Scientist: Which surface does the binder cover? The target is a pyrin domain-containing protein from a teleost fish, with this sequence: MDIASELISTLEELEKKELKRFKFYLSQKNLLEGFPHIPKSQLEEKDRTDIVEKMVETYGKQRALEMTLHILRKMTLNDLAETLEATCRQSKDISVYCV

The starting nanobody is: EVQLVESGGGLVQPGGSLRLSCVGSGRTEYALYRGWYRQAPGQEPEFLARIFFNGTTKYADSVKGRFTISRDLAKSTVYLQMDYLKPEDTAVYYCNAYFLLGERDAWGQGTQVTVSS

Colleague: It covers the target's loop from Leu32 to Phe35, a helix bearing Gln62, Arg63, Leu65 and Glu66, and the tail from Val96 to Val99. Numbering runs sequentially along each chain, without an antibody scheme. All structures and outcomes here are computed, and none is measured. Each mutant is compared with the baseline, the best design so far.

Scientist: What happens when the binder takes Tyr30 to Phe, Thr56 to Ala and Leu101 to His?

Colleague: Predicted affinity falls sharply. In the baseline, CDR1's Tyr30 rests against the target's Gln62, Tyr97 and Val99, CDR2's Thr56 grazes its Glu33, and CDR3's Leu101 meets its Leu65, Glu66 and Cys98. The mutant has no reliable placement, and no single change can be blamed.

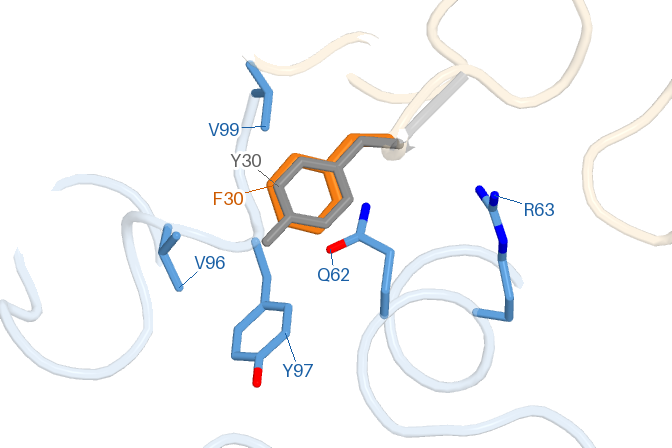
Tyr30 to Phe near target Gln62 and Tyr97, with the old side chain gray, the new one orange and target residues blue. Each close-up shows one of several predicted models, with close polar atoms joined by dashes; a bond that most other predictions lack is treated as absent in the text.

Scientist: And Phe53 to Trp, in CDR2?

Colleague: That is predicted to weaken binding. Phe lies against the target's Gly34, Phe35 and Arg63, whereas Trp loses Gly34. The larger ring may fit this loop less closely.

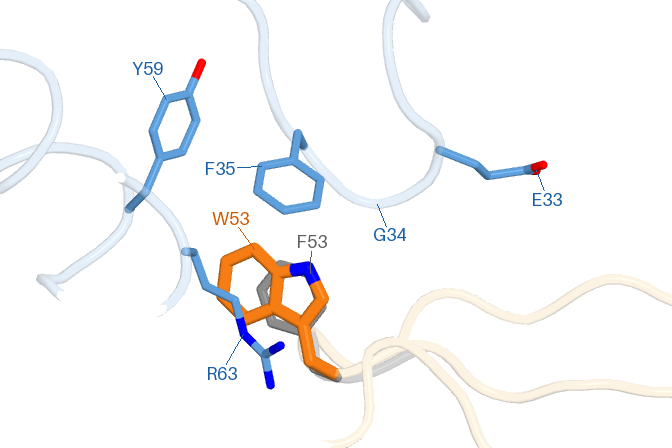
Phe53 to Trp near target Gly34, Phe35 and Arg63.

Scientist: What about Arg27 to Met, Glu29 to Tyr and Thr56 to Asn?

Colleague: Together they are predicted to diminish binding. Arg27 normally touches the target's Val96, and Glu29's backbone hydrogen-bonds to its Arg63. The mutant's position is too uncertain to show what replaces those contacts.

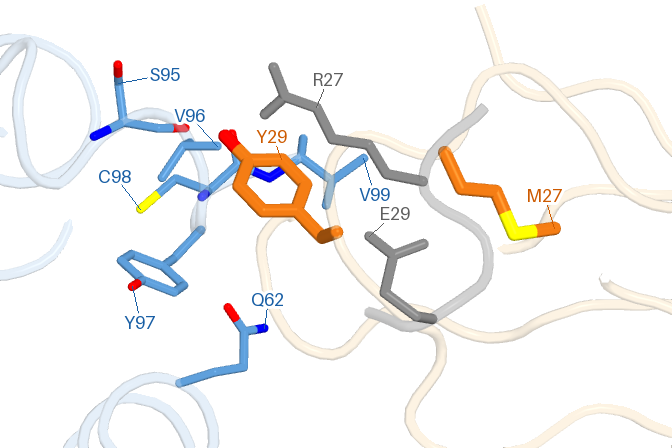
Glu29 to Tyr and Arg27 to Met, overlaid on the baseline's pose near target Val96 and Tyr97.

Scientist: Tyr30 to His with Phe52 to Leu?

Colleague: Predicted affinity drops steeply, and no dependable pose emerges. The changes shrink the ring facing the target's tail and remove the one against its Glu33. Either could matter.

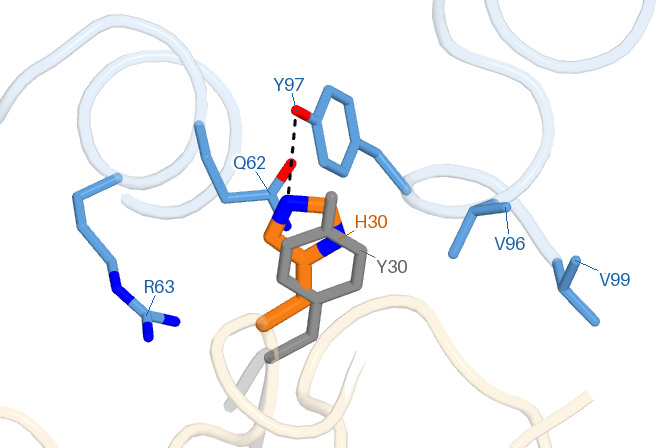
Tyr30 to His near target Gln62, Tyr97 and Val99.

Scientist: How does Leu101 to Asn fare alone?

Colleague: It is predicted to weaken binding greatly. There is no trustworthy pose, but a polar amide probably suits the target's Leu65 and Cys98 poorly compared with a hydrocarbon.

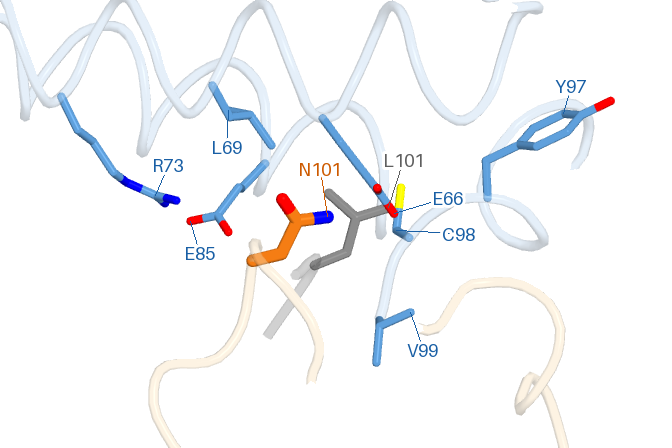
Leu101 to Asn near target Glu66, Leu69 and Cys98.

Scientist: And Ala31 to Glu, in CDR1?

Colleague: Predicted affinity falls a long way. Ala31's backbone hydrogen-bonds to the target's Arg63. An acid might seem a natural partner, but perhaps it lacks room. Without a credible pose, that remains a guess.

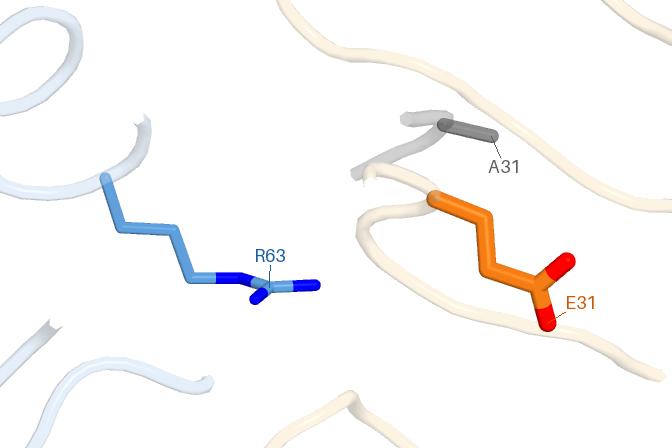
Ala31 to Glu near target Arg63.

Scientist: What does Leu101 to Ile do?

Colleague: It is predicted to boost binding. Ile keeps the target's Leu65, Glu66 and Cys98, adds its Leu69 and Glu85, and makes a backbone hydrogen bond to its Arg73. The binder's Glu103 also reaches that arginine. Branching nearer the backbone may seat this version of the loop better. This becomes the baseline.

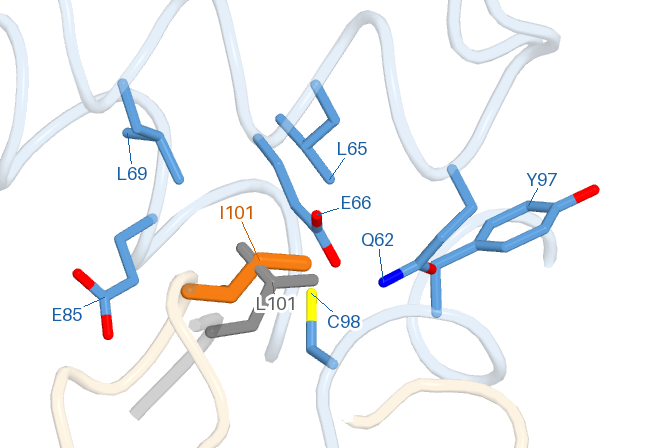
Leu101 to Ile near target Leu65, Leu69 and Glu85.

Scientist: Then Tyr30 to Phe, Asn54 to Gln and Ile101 to Leu?

Colleague: Predicted affinity falls. Phe30 keeps its contacts, and Gln54 keeps the hydrogen bond to the target's Gly34. Leu101 gives up the target's Leu69, Glu85 and Arg73, while the binder's Glu103 loses its salt bridge to Arg73. The reversal is a plausible cause, though it comes with other changes.

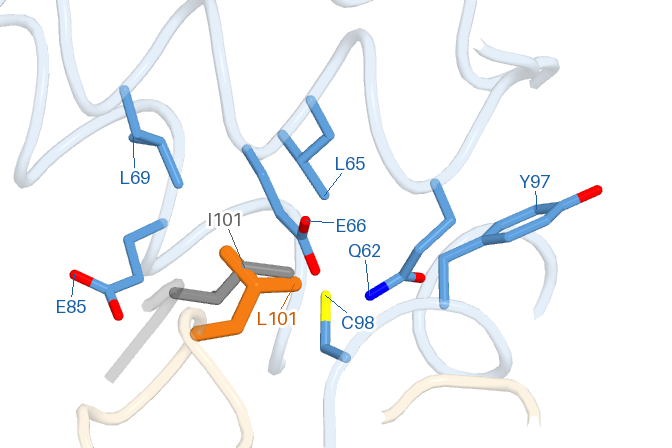
Ile101 to Leu near target Leu65, Leu69 and Glu85.

Scientist: Tyr30 to Ser, Phe53 to Tyr and Glu103 to Asn?

Colleague: The set is predicted to diminish binding. Ser30 makes backbone hydrogen bonds but loses the packing against the target's tail, and neutral Asn103 lets go of the target's Arg73. Tyr53 adds a hydrogen bond to the target's Gly34 backbone, apparently too little to compensate.

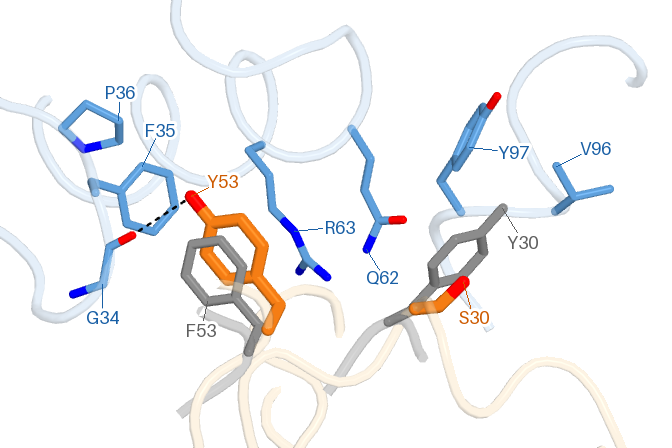
Tyr30 to Ser and Phe53 to Tyr near target Gly34, Arg63 and Tyr97.

Scientist: What about the binder's Leu32 to Tyr, with Thr56 to Arg?

Colleague: Predicted affinity is about level. Where Leu only brushed the target, Tyr32 in CDR1 lies against its Glu33 and Phe35 and hydrogen-bonds to the Glu33 backbone. Arg56 forms a salt bridge with that glutamate. However, the binder's Glu103 loses the target's Arg73, possibly cancelling the gains. The baseline stays.

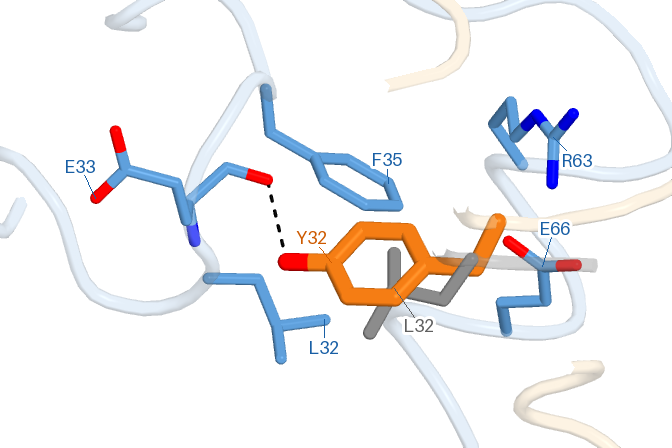
Binder Leu32 to Tyr near target Glu33 and Phe35.

Scientist: And Leu32 to Tyr with Thr28 to Ile and Thr56 to Ser?

Colleague: This combination is predicted to strengthen binding, and it is carried forward. Tyr32 makes the same contacts, Ile28 has no lasting ones, and Ser56 only skims the target's Glu33. The binder's Arg27 gains a hydrogen bond to the target's Val96 backbone, while its Glu29, Asn54 and Lys58 each lose a polar contact. Tyr32 may help, but nothing isolates it.

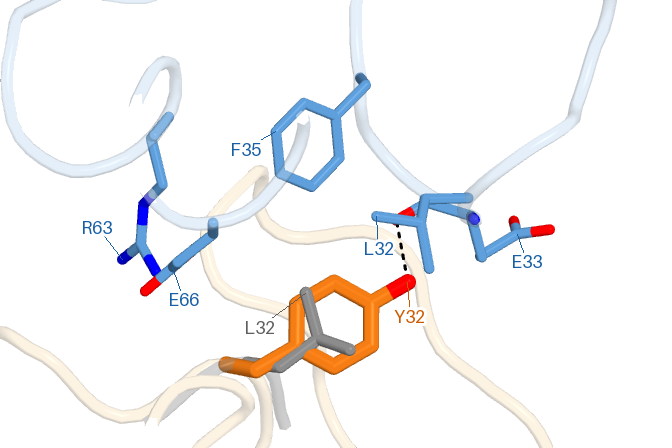
Binder Leu32 to Tyr beside target Leu32, Glu33 and Phe35.

Scientist: Ala31 to Thr with Glu103 to Arg?

Colleague: Predicted affinity rises, and both join the baseline. Thr31 keeps the backbone bond to the target's Arg63. Glu103 had little remaining contact with the target's Arg73, and Arg103 now lies against it. Arginines can stack, but their charges repel, so the contacts don't clearly explain the gain.

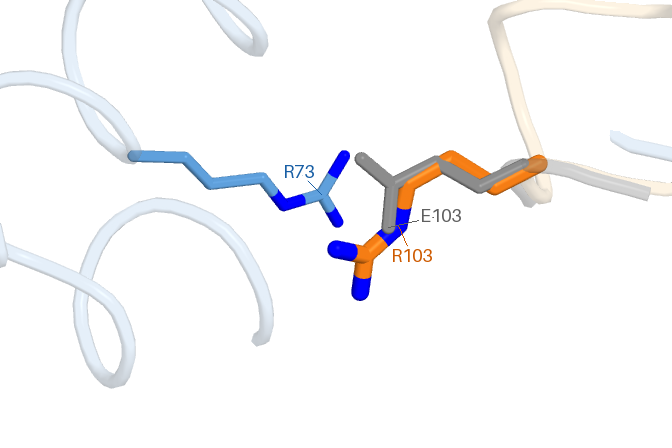
Glu103 to Arg near target Arg73.

Scientist: What happens with Ile101 to Phe?

Colleague: It is predicted to weaken binding. Phe retains the target's Glu66 and Leu69 but loses its Leu65, Glu85, Tyr97 and Cys98, and the binder's Arg103 leaves the target's Arg73. The rigid ring probably fits poorly between helix and tail.

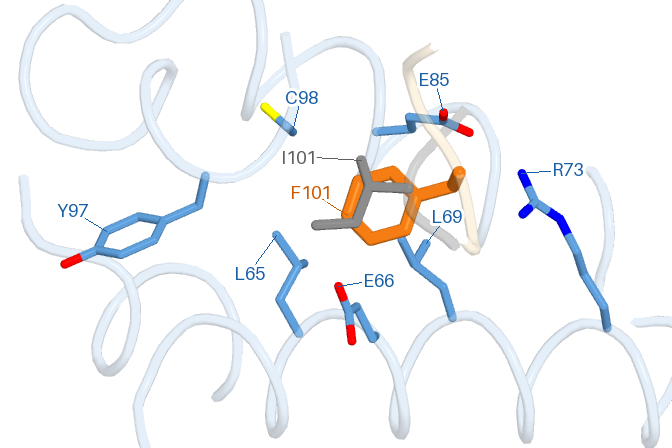
Ile101 to Phe near target Leu65, Leu69 and Cys98.

Scientist: And Arg104 to Glu, in CDR3?

Colleague: Predicted affinity is essentially unchanged, so the baseline stands. Both side chains touch the target's Val99, suggesting that charge matters little here.

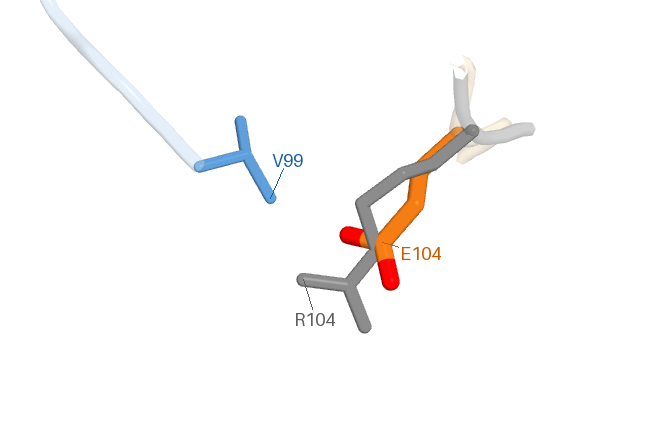
Arg104 to Glu near target Val99.

Scientist: Phe53 to Tyr, Leu100 to Ile and Gly102 to Glu?

Colleague: They are predicted to diminish binding. Tyr53 again bonds to the target's Gly34. Ile100 gains a backbone bond to the target's Arg73 but loses its Phe35, and Glu102 trades glycine's backbone bond to the target's Glu85 for contact with its Val99. CDR3 may sit less well despite the new hydrogen bonds.

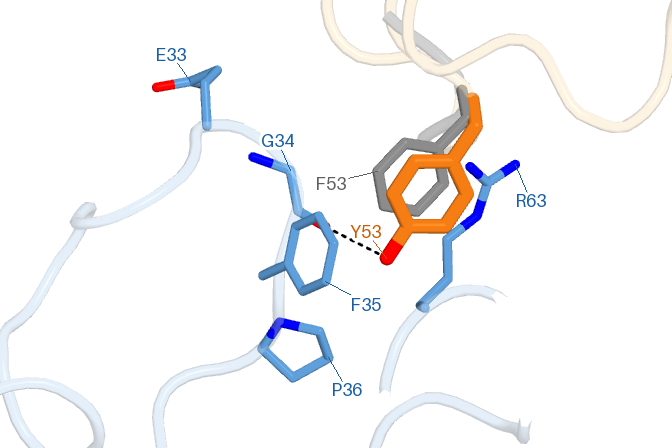
Phe53 to Tyr near target Gly34, Phe35 and Arg63.

Scientist: Arg27 to Met with Tyr30 to Leu?

Colleague: Predicted affinity holds roughly steady, and neither is kept. Met27 loses the hydrogen bond to the target's Val96 but touches both Val96 and Val99. Leu30 loses Val96 yet keeps the target's Gln62 and Tyr97, so a ring seems dispensable in this pairing.

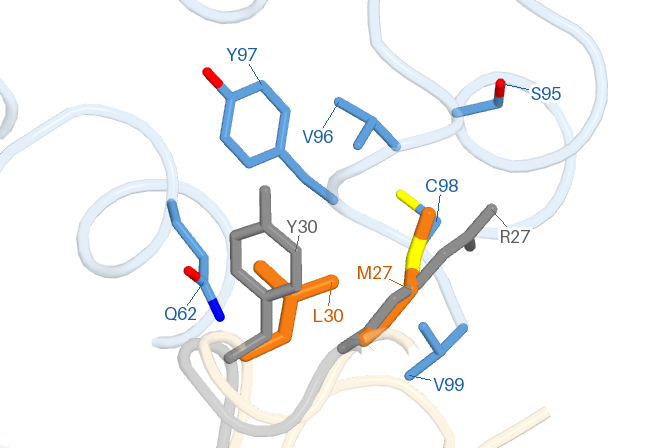
Tyr30 to Leu and Arg27 to Met near target Gln62, Val96 and Tyr97.

Scientist: And Ile101 to Leu by itself?

Colleague: Predicted affinity stays about the same, and Ile remains. Leu loses the target's Leu69 and Glu85 but keeps its Leu65, Glu66, Tyr97 and Cys98. Ile's earlier advantage seems to depend on the surrounding residues.

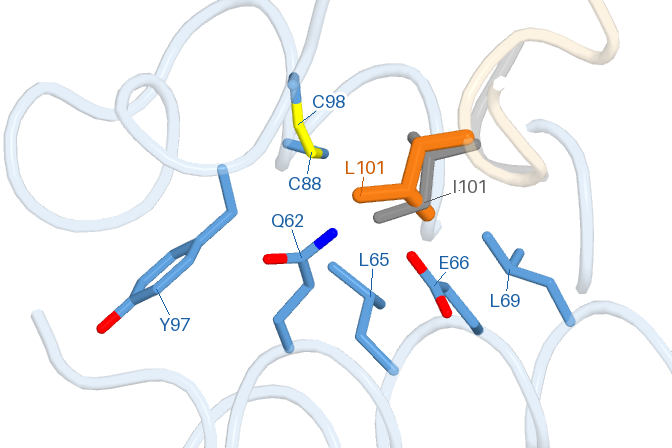
Ile101 to Leu near target Leu65, Leu69 and Tyr97.

Scientist: Which design is best overall?

Colleague: The one combining Thr28 to Ile, Ala31 to Thr, Leu32 to Tyr, Thr56 to Ser, Leu101 to Ile and Glu103 to Arg. Its predicted affinity is far above the start's, with a confidently modelled interface. Its sequence is: EVQLVESGGGLVQPGGSLRLSCVGSGRIEYTYYRGWYRQAPGQEPEFLARIFFNGSTKYADSVKGRFTISRDLAKSTVYLQMDYLKPEDTAVYYCNAYFLIGRRDAWGQGTQVTVSS

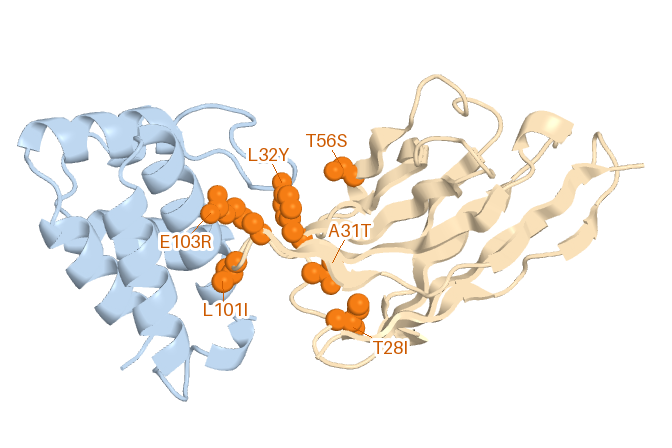
The final complex, with the target pale blue, the binder pale orange and side chains that differ from the start as orange spheres.

Scientist: So what does this target want from a binder?

Colleague: The predictions favor a branched hydrocarbon, Ile or Leu, at binder position 101, against the target's Leu65 and Cys98. They favor Phe at 53 on the target's Gly34 and Phe35, and a small residue at 31 beside its Arg63. Less certainly, since these changes come in groups, they favor a bulky, largely nonpolar side chain at 30 against the target's tail, Tyr at 32 on its loop, and keeping Leu100 and Gly102. Position 104 tolerates either charge. Avoid Asn or Phe at 101, Trp at 53 and Glu at 31, and don't assume that an added hydrogen bond or salt bridge will raise predicted affinity.